Redesigning a nanobody against a putative pili assembly chaperone

The target is a putative Gram-negative pili assembly chaperone from an unclassified Cyanobium, possibly a single domain of it.

Target sequence: MGSERPCVSLCSESLLGSLCREADRLWQRCRSLAGALERCMDPHLRARLSAELADLQRRRGELERLARAWHRRGGLDPLLLAFLAEISSRSIGRGVGEAL

Starting nanobody, numbered sequentially along the chain: QVQLVESGGGLVQAGGSLRLSCAASGNGFRPKAMGWYRQTPGSQRELVATIFYFGDGSAGNTNYVDSVKGRFTISGDNAKNTVYLQMSSLKPEDTAVYYCNLLGVDYSENKAYQYWGQGTQVTVSS

Folding the sequences together gives this model.
């Protein structure tokens, strides 16, 4: 067994890796937006930031649902699917012990 | 570039306990998750426990397959770059080679990648 190489074996698994990267990026972006909203006093900027955050959270929900559907189907790497589901629903919180 | 070394396997009586360790070493890795898989001859590997990492590198959420919930606990020690699988109430059907896996995400190459350990045998006698 190859013990130390990236796992990219099928078109669907290549797509799954890509979605994991997107979901991780979305989580980081949502955290940044949430932080900006906590400090922002300008009503117009707050409205734009809130709209962007809502759009990104909608996409995260789509990715979480996709991960669960693919998990039920089987045949794809379970750790990648578990990560996709977890990072897509992971808290974008602000406290100690939250993902900061 | 990353090496994973499992240890802690062995022979144990049903109802007994073992603790597996997975030490990660190397450079240039940024883990997002680590998991324990197990495999019996003639079967594909089964993911049994996962631990996820937060952005600061600390360990976060955990997941388990139903057959090990309440019996197995995955945990991490960031100071040692090590993940543990505490196995309790072991059953003969837990007999397998246990493999550690590390998942990372590389933004510069648009890839998710995985590294595997060599495996450690766990044998549960009735």
């Amino acid at each position: 067994m190859g013990s130390e190489r990236p796992c990219v074996s099928l078109c669907s698994e290549s797509l799954l890796g890509s979605l994991c990267r997107e979901a991780d990026r979305l989580w980081q972006r949502c955290r940044s937006l949430a932080g900006a909203l906590e400090r922002c006093m300008d009503p117009h900027l707050r409205a734009r930031l809130s709209a962007e955050l809502a759009d990104l959270q909608r996409r995260r929900g789509e990715l979480e649902r996709l991960a669960r559907a693919w998990h039920r189907r089987g045949g794809l790497d379970p750790l990648l699917l578990a990560f996709l589901a977890e990072i897509s629903s992971r808290s974008i919180g602000r406290g100690v012990g939250e993902a900061l | 570039q990353v090496q994973l070394v499992e240890s802690g396997g062995g022979l144990v009586q049903a109802g007994g306990s073992l603790r597996l360790s997975c030490a990660a070493s190397g450079n240039g890795f940024r883990p997002k998750a680590m998991g324990w898989y197990r495999q019996t001859p003639g079967s594909q590997r089964e993911l049994v426990a996962t631990i996820f990492y937060f952005g600061d590198g600390s360990a976060g959420n955990t997941n388990y397959v139903d057959s090990v919930k309440g019996r197995f606990t995955i945990s991490g020690d960031n100071a040692k770059n090590t993940v543990y699988l505490q196995m309790s109430s072991l059953k003969p059907e837990d007999t397998a080679v246990y493999y550690c896996n590390l998942l990372g995400v590389d933004y510069s190459e648009n890839k998710a990648y995985q590294y595997w350990g060599q495996g450690t045998q766990v044998t549960v006698s009735s």

All structures and effects on binding described here are inferred by computation, not observed.

The first round makes the swap G35Y in CDR1, where the binder's Gly35 just grazes the target's Leu79. The variant is predicted to fall far short of the starting design, which is kept. No reliable pose emerges, probably because an aromatic ring cannot fit in the space beside Leu79.

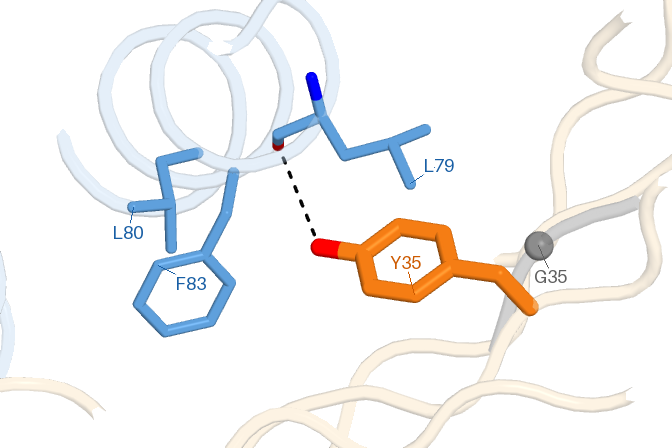
G35Y is shown near the target's Leu79, Leu80 and Phe83, with the old side chain in gray, the new in orange and target residues in blue. Here and below, any dashes link polar atoms that lie close in one sampled model; a bond that most other predictions lack is treated as absent in the text.

Next comes F54D in CDR2, where Phe54 rests against the target's Arg90. Following this swap, the target is expected to be bound better, and the variant becomes the best design so far. Asp54 only brushes Arg90, but the pose shifts, and the binder's Gln114 and Tyr115 reach the target's Ser9 and Val8. A carboxylate may suit the nearby positive charge, though no salt bridge forms and the gain could come from the repositioning.

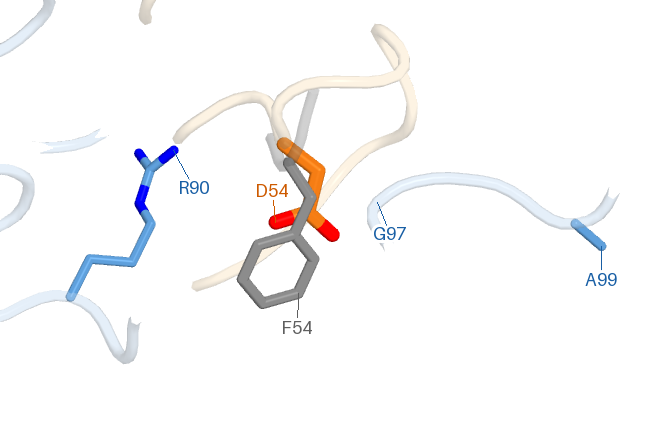
F54D is shown with the target's Arg90, Gly97 and Ala99.

Round three combines K32E+A33G+Y113N. In CDR1, Lys32 forms a salt bridge with the target's Asp24 and lies against Phe83, while Ala33 grazes Leu79; in CDR3, Tyr113 contacts the target's Leu10. In the prediction, the combination strongly disfavors binding, and it is dropped. It yields no dependable pose. Turning a salt bridge into two facing negative charges is a plausible cause, but the swaps are not tested separately.

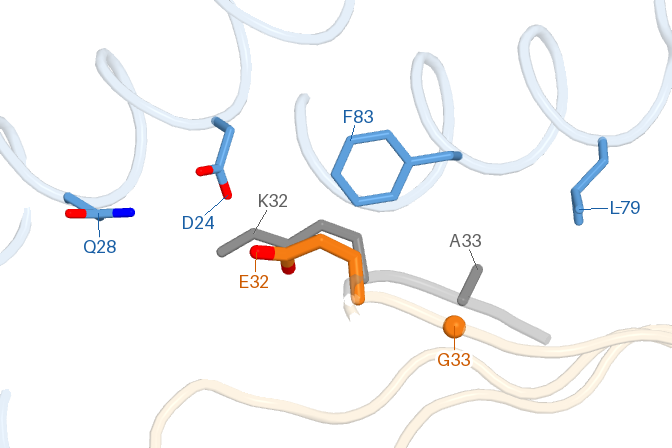
K32E and A33G are laid onto the earlier pose, beside the target's Asp24, Gln28, Leu79 and Phe83.

Y107K replaces a CDR3 tyrosine that hydrogen-bonds to the target's Asp24 and Gln28 and leans on Arg25. The binder with Y107K is predicted to bind more avidly than the best design so far, and takes its place. Lys107 makes no lasting contact with the target, so the contacts do not explain the gain. The tyrosine's hydrogen bonds appear dispensable.

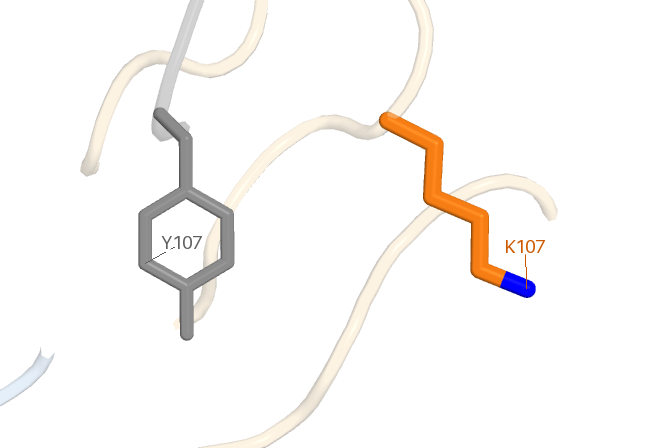
Y107K is shown with the old binder laid onto the new pose and no target residue close enough to draw.

Round five applies D54F+G55P+Q114D. Asp54 and Gly55 lightly touch the target's Trp27 and Arg90, with Gly55 also near Arg31. Gln114, in CDR3, hydrogen-bonds to the target's Asp77 and contacts Leu80. The modelled grip loosens sharply, and the swaps are discarded. The binder shifts, bringing Pro55 against the target's Arg58, Arg59 and Glu62, and its Tyr53 loses a backbone hydrogen bond to Arg90. Asp114 leaves Asp77, perhaps through charge repulsion, although the stiffening proline or restored phenylalanine could also be responsible.

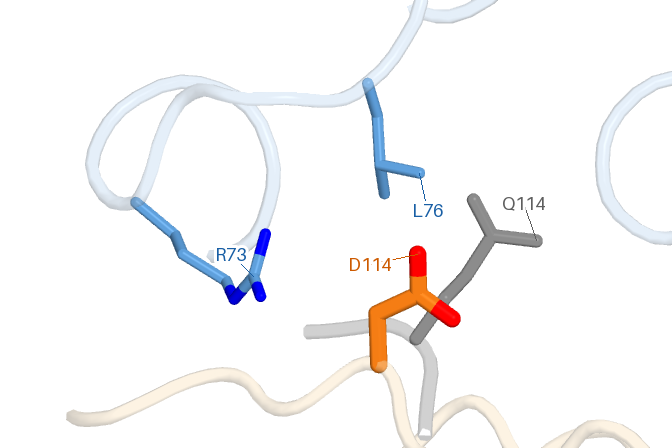
Q114D is shown near the target's Arg73 and Leu76, with the old binder laid onto the new pose.

G104Y enlarges a CDR3 glycine that has no steady contact with the target. The binder bearing it is predicted to underperform the best design so far and is set aside. The pose moves, yet Tyr104 finds no stable partner either. The contacts offer no explanation, though the loop may need glycine's flexibility.

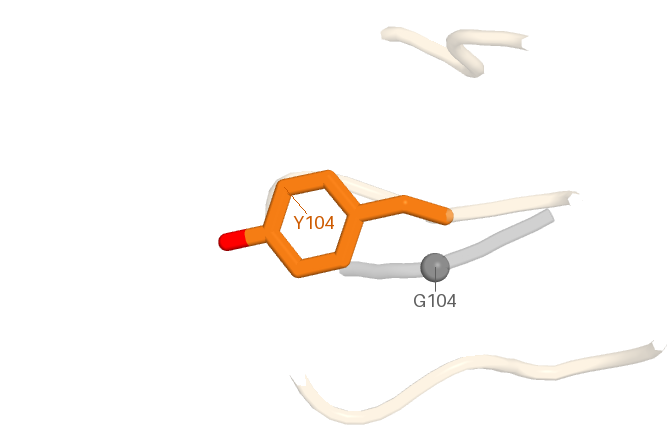
G104Y is shown with no target residue close enough to draw.

In round seven, T50E alters a CDR2 threonine that sits against the target's Leu79. Following T50E, the computed binding is far worse, so threonine stays. Glu50 barely reaches Leu79 and Ala82, and the binder's Leu47 loses the target's Pro78. Burying a charge against this nonpolar patch is probably costly.

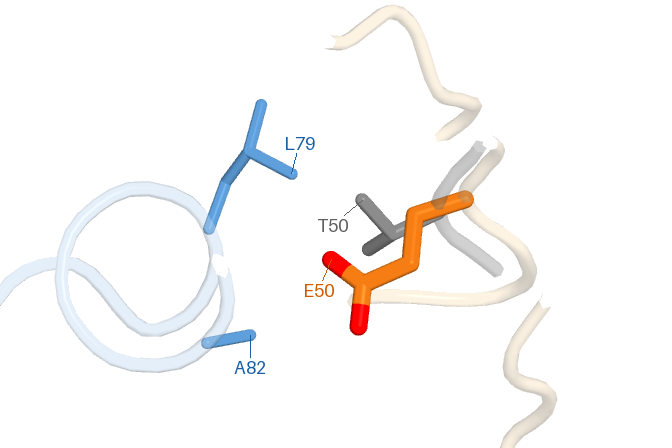
T50E is shown with the target's Leu79 and Ala82.

A33M lengthens Ala33, which lightly touches the target's Leu79 and Phe83. The swap is predicted to disfavor binding heavily and is not retained. Met33 does press on both residues, but the binder's Leu47 loses Pro78, and its Gln114 slides from Leu80 to Leu79. The added bulk seems to unseat the surrounding interface, so more local contact need not mean a better fit.

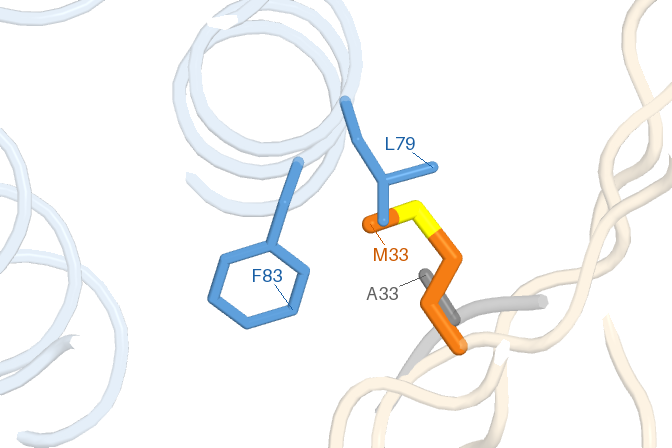
A33M is shown with the target's Leu79 and Phe83.

Round nine makes D56G+K111G+Y115F. Asp56, in CDR2, has no steady partner; in CDR3, Lys111 grazes the target's Ser12 and Tyr115 rests on Val8. This binder is expected to bind about as avidly as the best design so far, which remains in place. In a shifted pose, Gly111 skims the target's Gly17, Ser18 and Arg21, and Phe115 keeps no steady contact. Gains elsewhere, including Val105 against the target's Arg21, may offset losses such as Tyr37 against its Leu79.

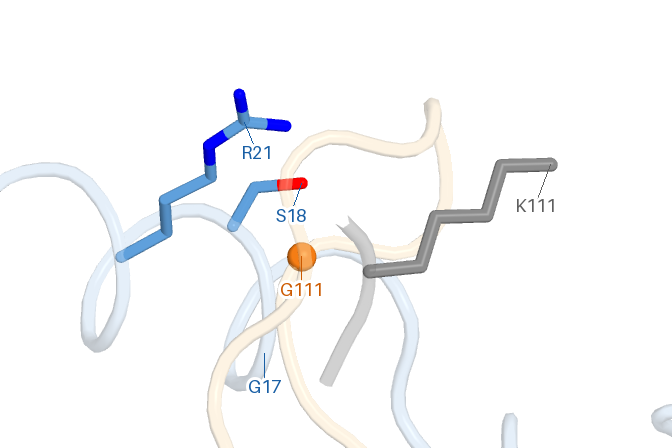
K111G is shown near the target's Gly17, Ser18 and Arg21, with the old binder laid onto the new pose.

N101Q+V105I+A112L changes three CDR3 residues. Asn101 lies against the target's Leu79, Val105 has no steady contact, and Ala112 brushes the target's Cys11 and Ser12. The predicted grip tightens, making this the best design so far. Gln101 stays on Leu79 as the pose shifts, Ile105 meets the target's Arg21 and Asp24, and Leu112 settles against Gly17, Arg21 and Leu80. The larger aliphatic side chains probably cover this helical surface more fully, though no single swap can be credited.

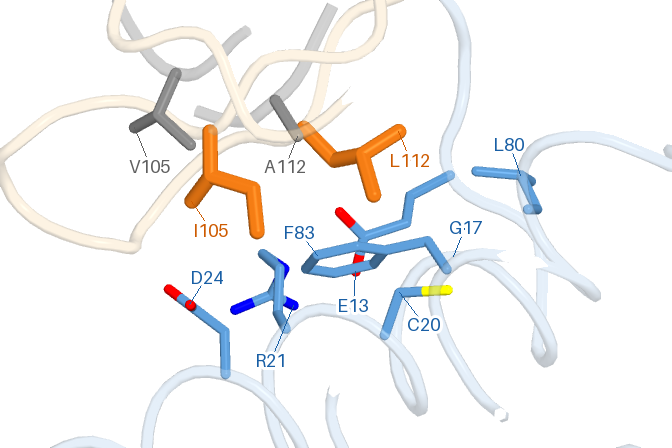
A112L and V105I are shown with target residues including Gly17, Arg21, Asp24 and Leu80.

Round eleven brings E109R+N110D+K111E to CDR3. Glu109 has no steady partner, while Asn110 and Lys111 graze the target's Arg21. The variant is predicted to perform much like the best design so far and is not adopted. Asp110 forms salt bridges with the target's Arg21 and Arg25, and Glu111 meets Leu10. However, Leu112 loses the target's Gly17 and Leu80, and the binder's Arg30 and Arg45 approach the target's Arg21 and Arg5. Lost packing and repulsion may cancel the new attractions.

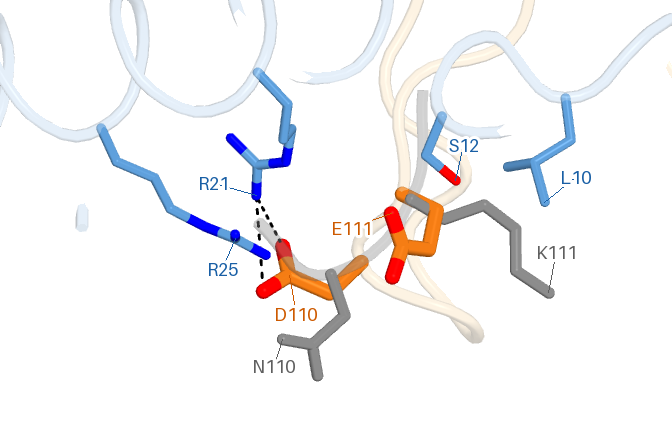
N110D and K111E are shown near the target's Leu10, Ser12, Arg21 and Arg25, with the old binder laid onto the new pose.

F52I replaces a CDR2 ring that lies against the target's Ala82, Phe83 and Glu86. Following F52I, the target is expected to be bound less well, so phenylalanine is kept. Ile52 touches the same residues, and new hydrogen bonds to the target's Asp77 appear, but the binder's Leu103 loses Leu79. A flat ring probably fills this site better than a branched chain.

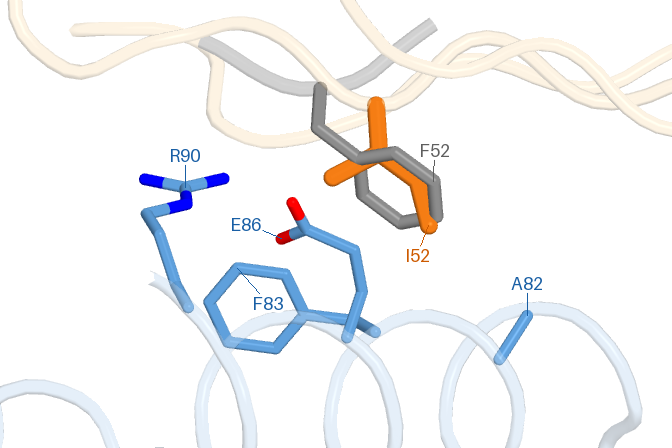
F52I is shown with the target's Ala82, Phe83, Glu86 and Arg90.

Round thirteen tries E109F+N110R+L112P. Glu109 lacks a steady contact, Asn110 brushes the target's Arg21, and Leu112 covers Gly17, Arg21 and Leu80. The combination has a roughly neutral influence on predicted binding and is not carried forward. Phe109 and Arg110 both make backbone hydrogen bonds with Arg21, and Pro112 keeps leucine's partners, suggesting that another nonpolar residue can serve there.

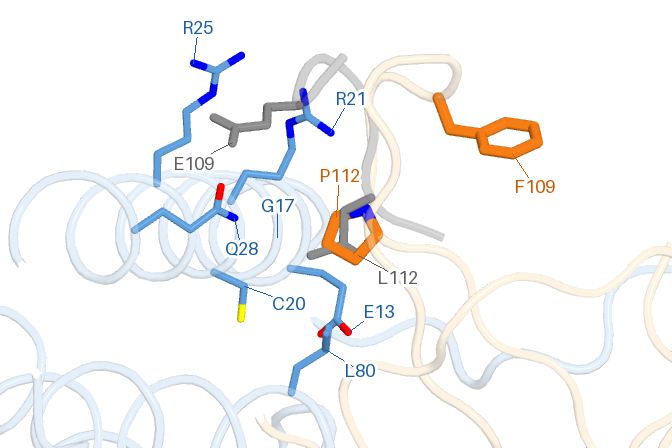
L112P and E109F are shown with target residues including Gly17, Arg21 and Leu80.

A33L+D54E+N110S alters residues that lightly touch the target's Leu79, Arg90 and Arg21, respectively. This binder is predicted to bind less avidly than the best design so far and is dropped. Glu54 and Ser110 remain marginal, while Leu33 presses on the target's Leu79 and Phe83, and the binder's Leu103 loses Leu79. The resemblance to A33M suggests crowding at position 33, without isolating it.

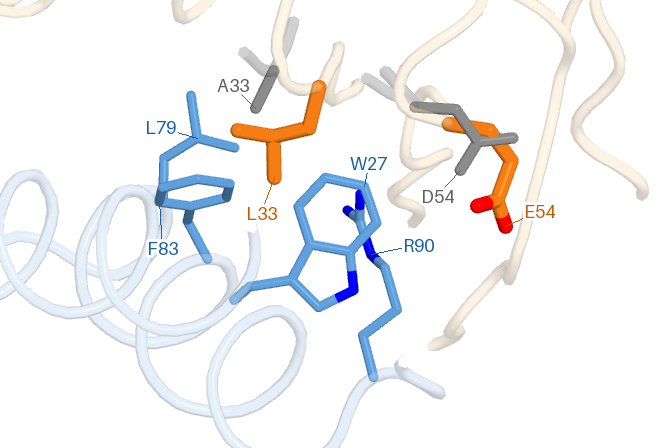
A33L and D54E are shown with the target's Trp27, Leu79, Phe83 and Arg90.

Round fifteen combines G35Q+L103D+Y113F. Gly35 grazes the target's Leu79, Leu103 in CDR3 nestles against Leu79, Leu80 and Phe83, and Tyr113 now has no steady partner. The computed grip loosens drastically, and the variant is discarded. No credible pose is found. A charge facing the hydrophobic patch and extra bulk at position 35 are both likely liabilities.

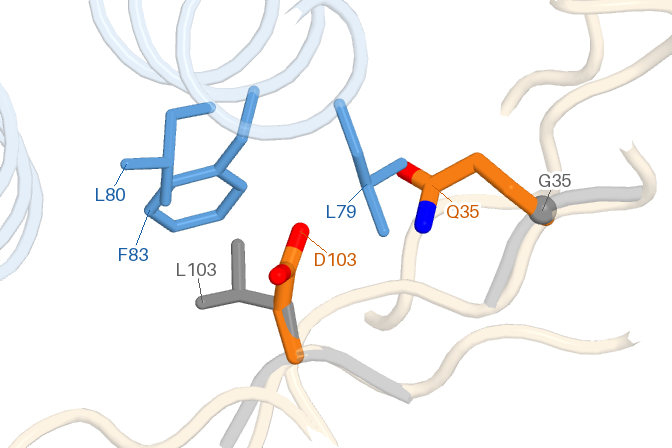
L103D and G35Q are laid onto the earlier pose, beside the target's Leu79, Leu80 and Phe83.

G35A adds a methyl group to the same glycine beside the target's Leu79. The binder bearing it is predicted to perform about like the best design so far, which stands. Ala35 now rests against Leu79. There seems to be room for a methyl group, though apparently not for tyrosine.

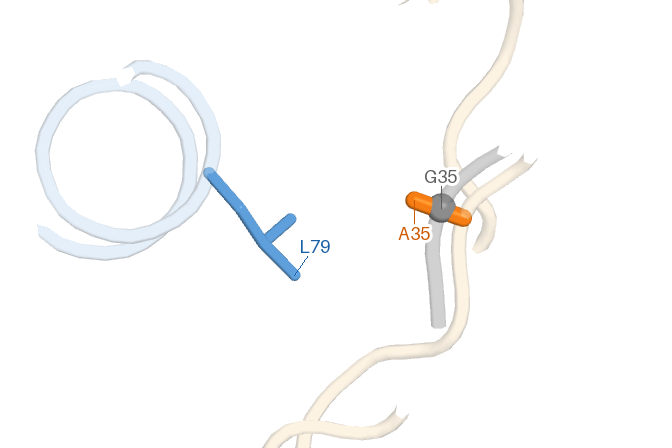
G35A is shown with the target's Leu79.

L112K replaces the leucine that covers the target's Gly17, Arg21 and Leu80. Following L112K, the target is predicted to be bound far less well, and leucine stays. Lys112 only skims Gly17 and Arg21 and loses Leu80. It probably both gives up nonpolar packing and places a positive charge unfavorably near Arg21.

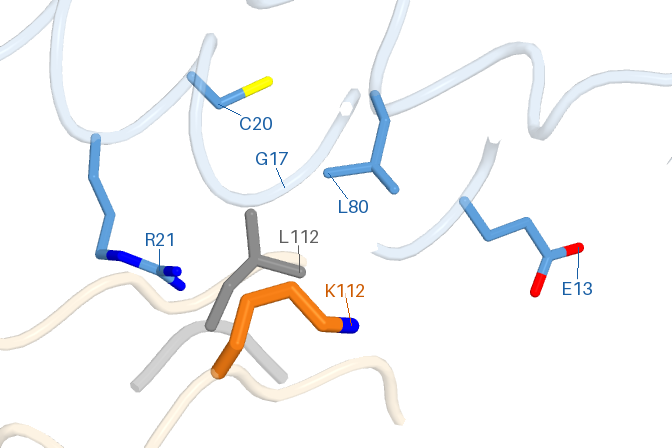
L112K is shown with the target's Glu13, Gly17, Cys20, Arg21 and Leu80.

The best design overall carries F54D+N101Q+V105I+Y107K+A112L. It is predicted to bind far better than the starting nanobody, with a confidently modelled interface.

Final sequence: QVQLVESGGGLVQAGGSLRLSCAASGNGFRPKAMGWYRQTPGSQRELVATIFYDGDGSAGNTNYVDSVKGRFTISGDNAKNTVYLQMSSLKPEDTAVYYCQLLGIDKSENKLYQYWGQGTQVTVSS

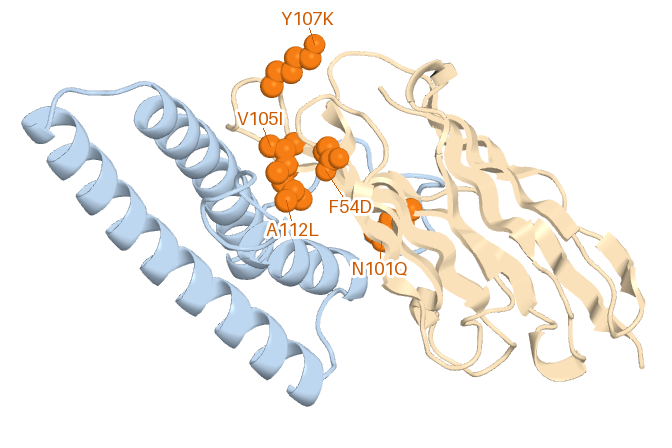
The final complex is shown with the target in pale blue, the binder in pale orange and the changed side chains as orange spheres.

The predictions favor a close, uncharged fit around the target's Pro78, Leu79, Leu80, Ala82 and Phe83, supplied by the binder's Tyr37, Leu47, Thr50, Gln101, Leu103 and an aromatic Phe52. Beside that patch, they favor nonpolar side chains at binder positions 105 and 112, against the helix bearing Gly17, Arg21 and Asp24. The favored design also keeps polar links from Lys32 to the target's Asp24, Asn61 to Glu86, Gln114 to Asp77 and the Tyr53 backbone to Arg90. Aspartate is preferred to phenylalanine at 54, and lysine to tyrosine at 107, while positions 109 to 111 appear tolerant.

The predictions argue against bulk at binder positions 33, 35 and 104, glutamate at 50 and lysine at 112. Acidic residues at 32, 103 and 114 also look risky, although each is tried only alongside other swaps.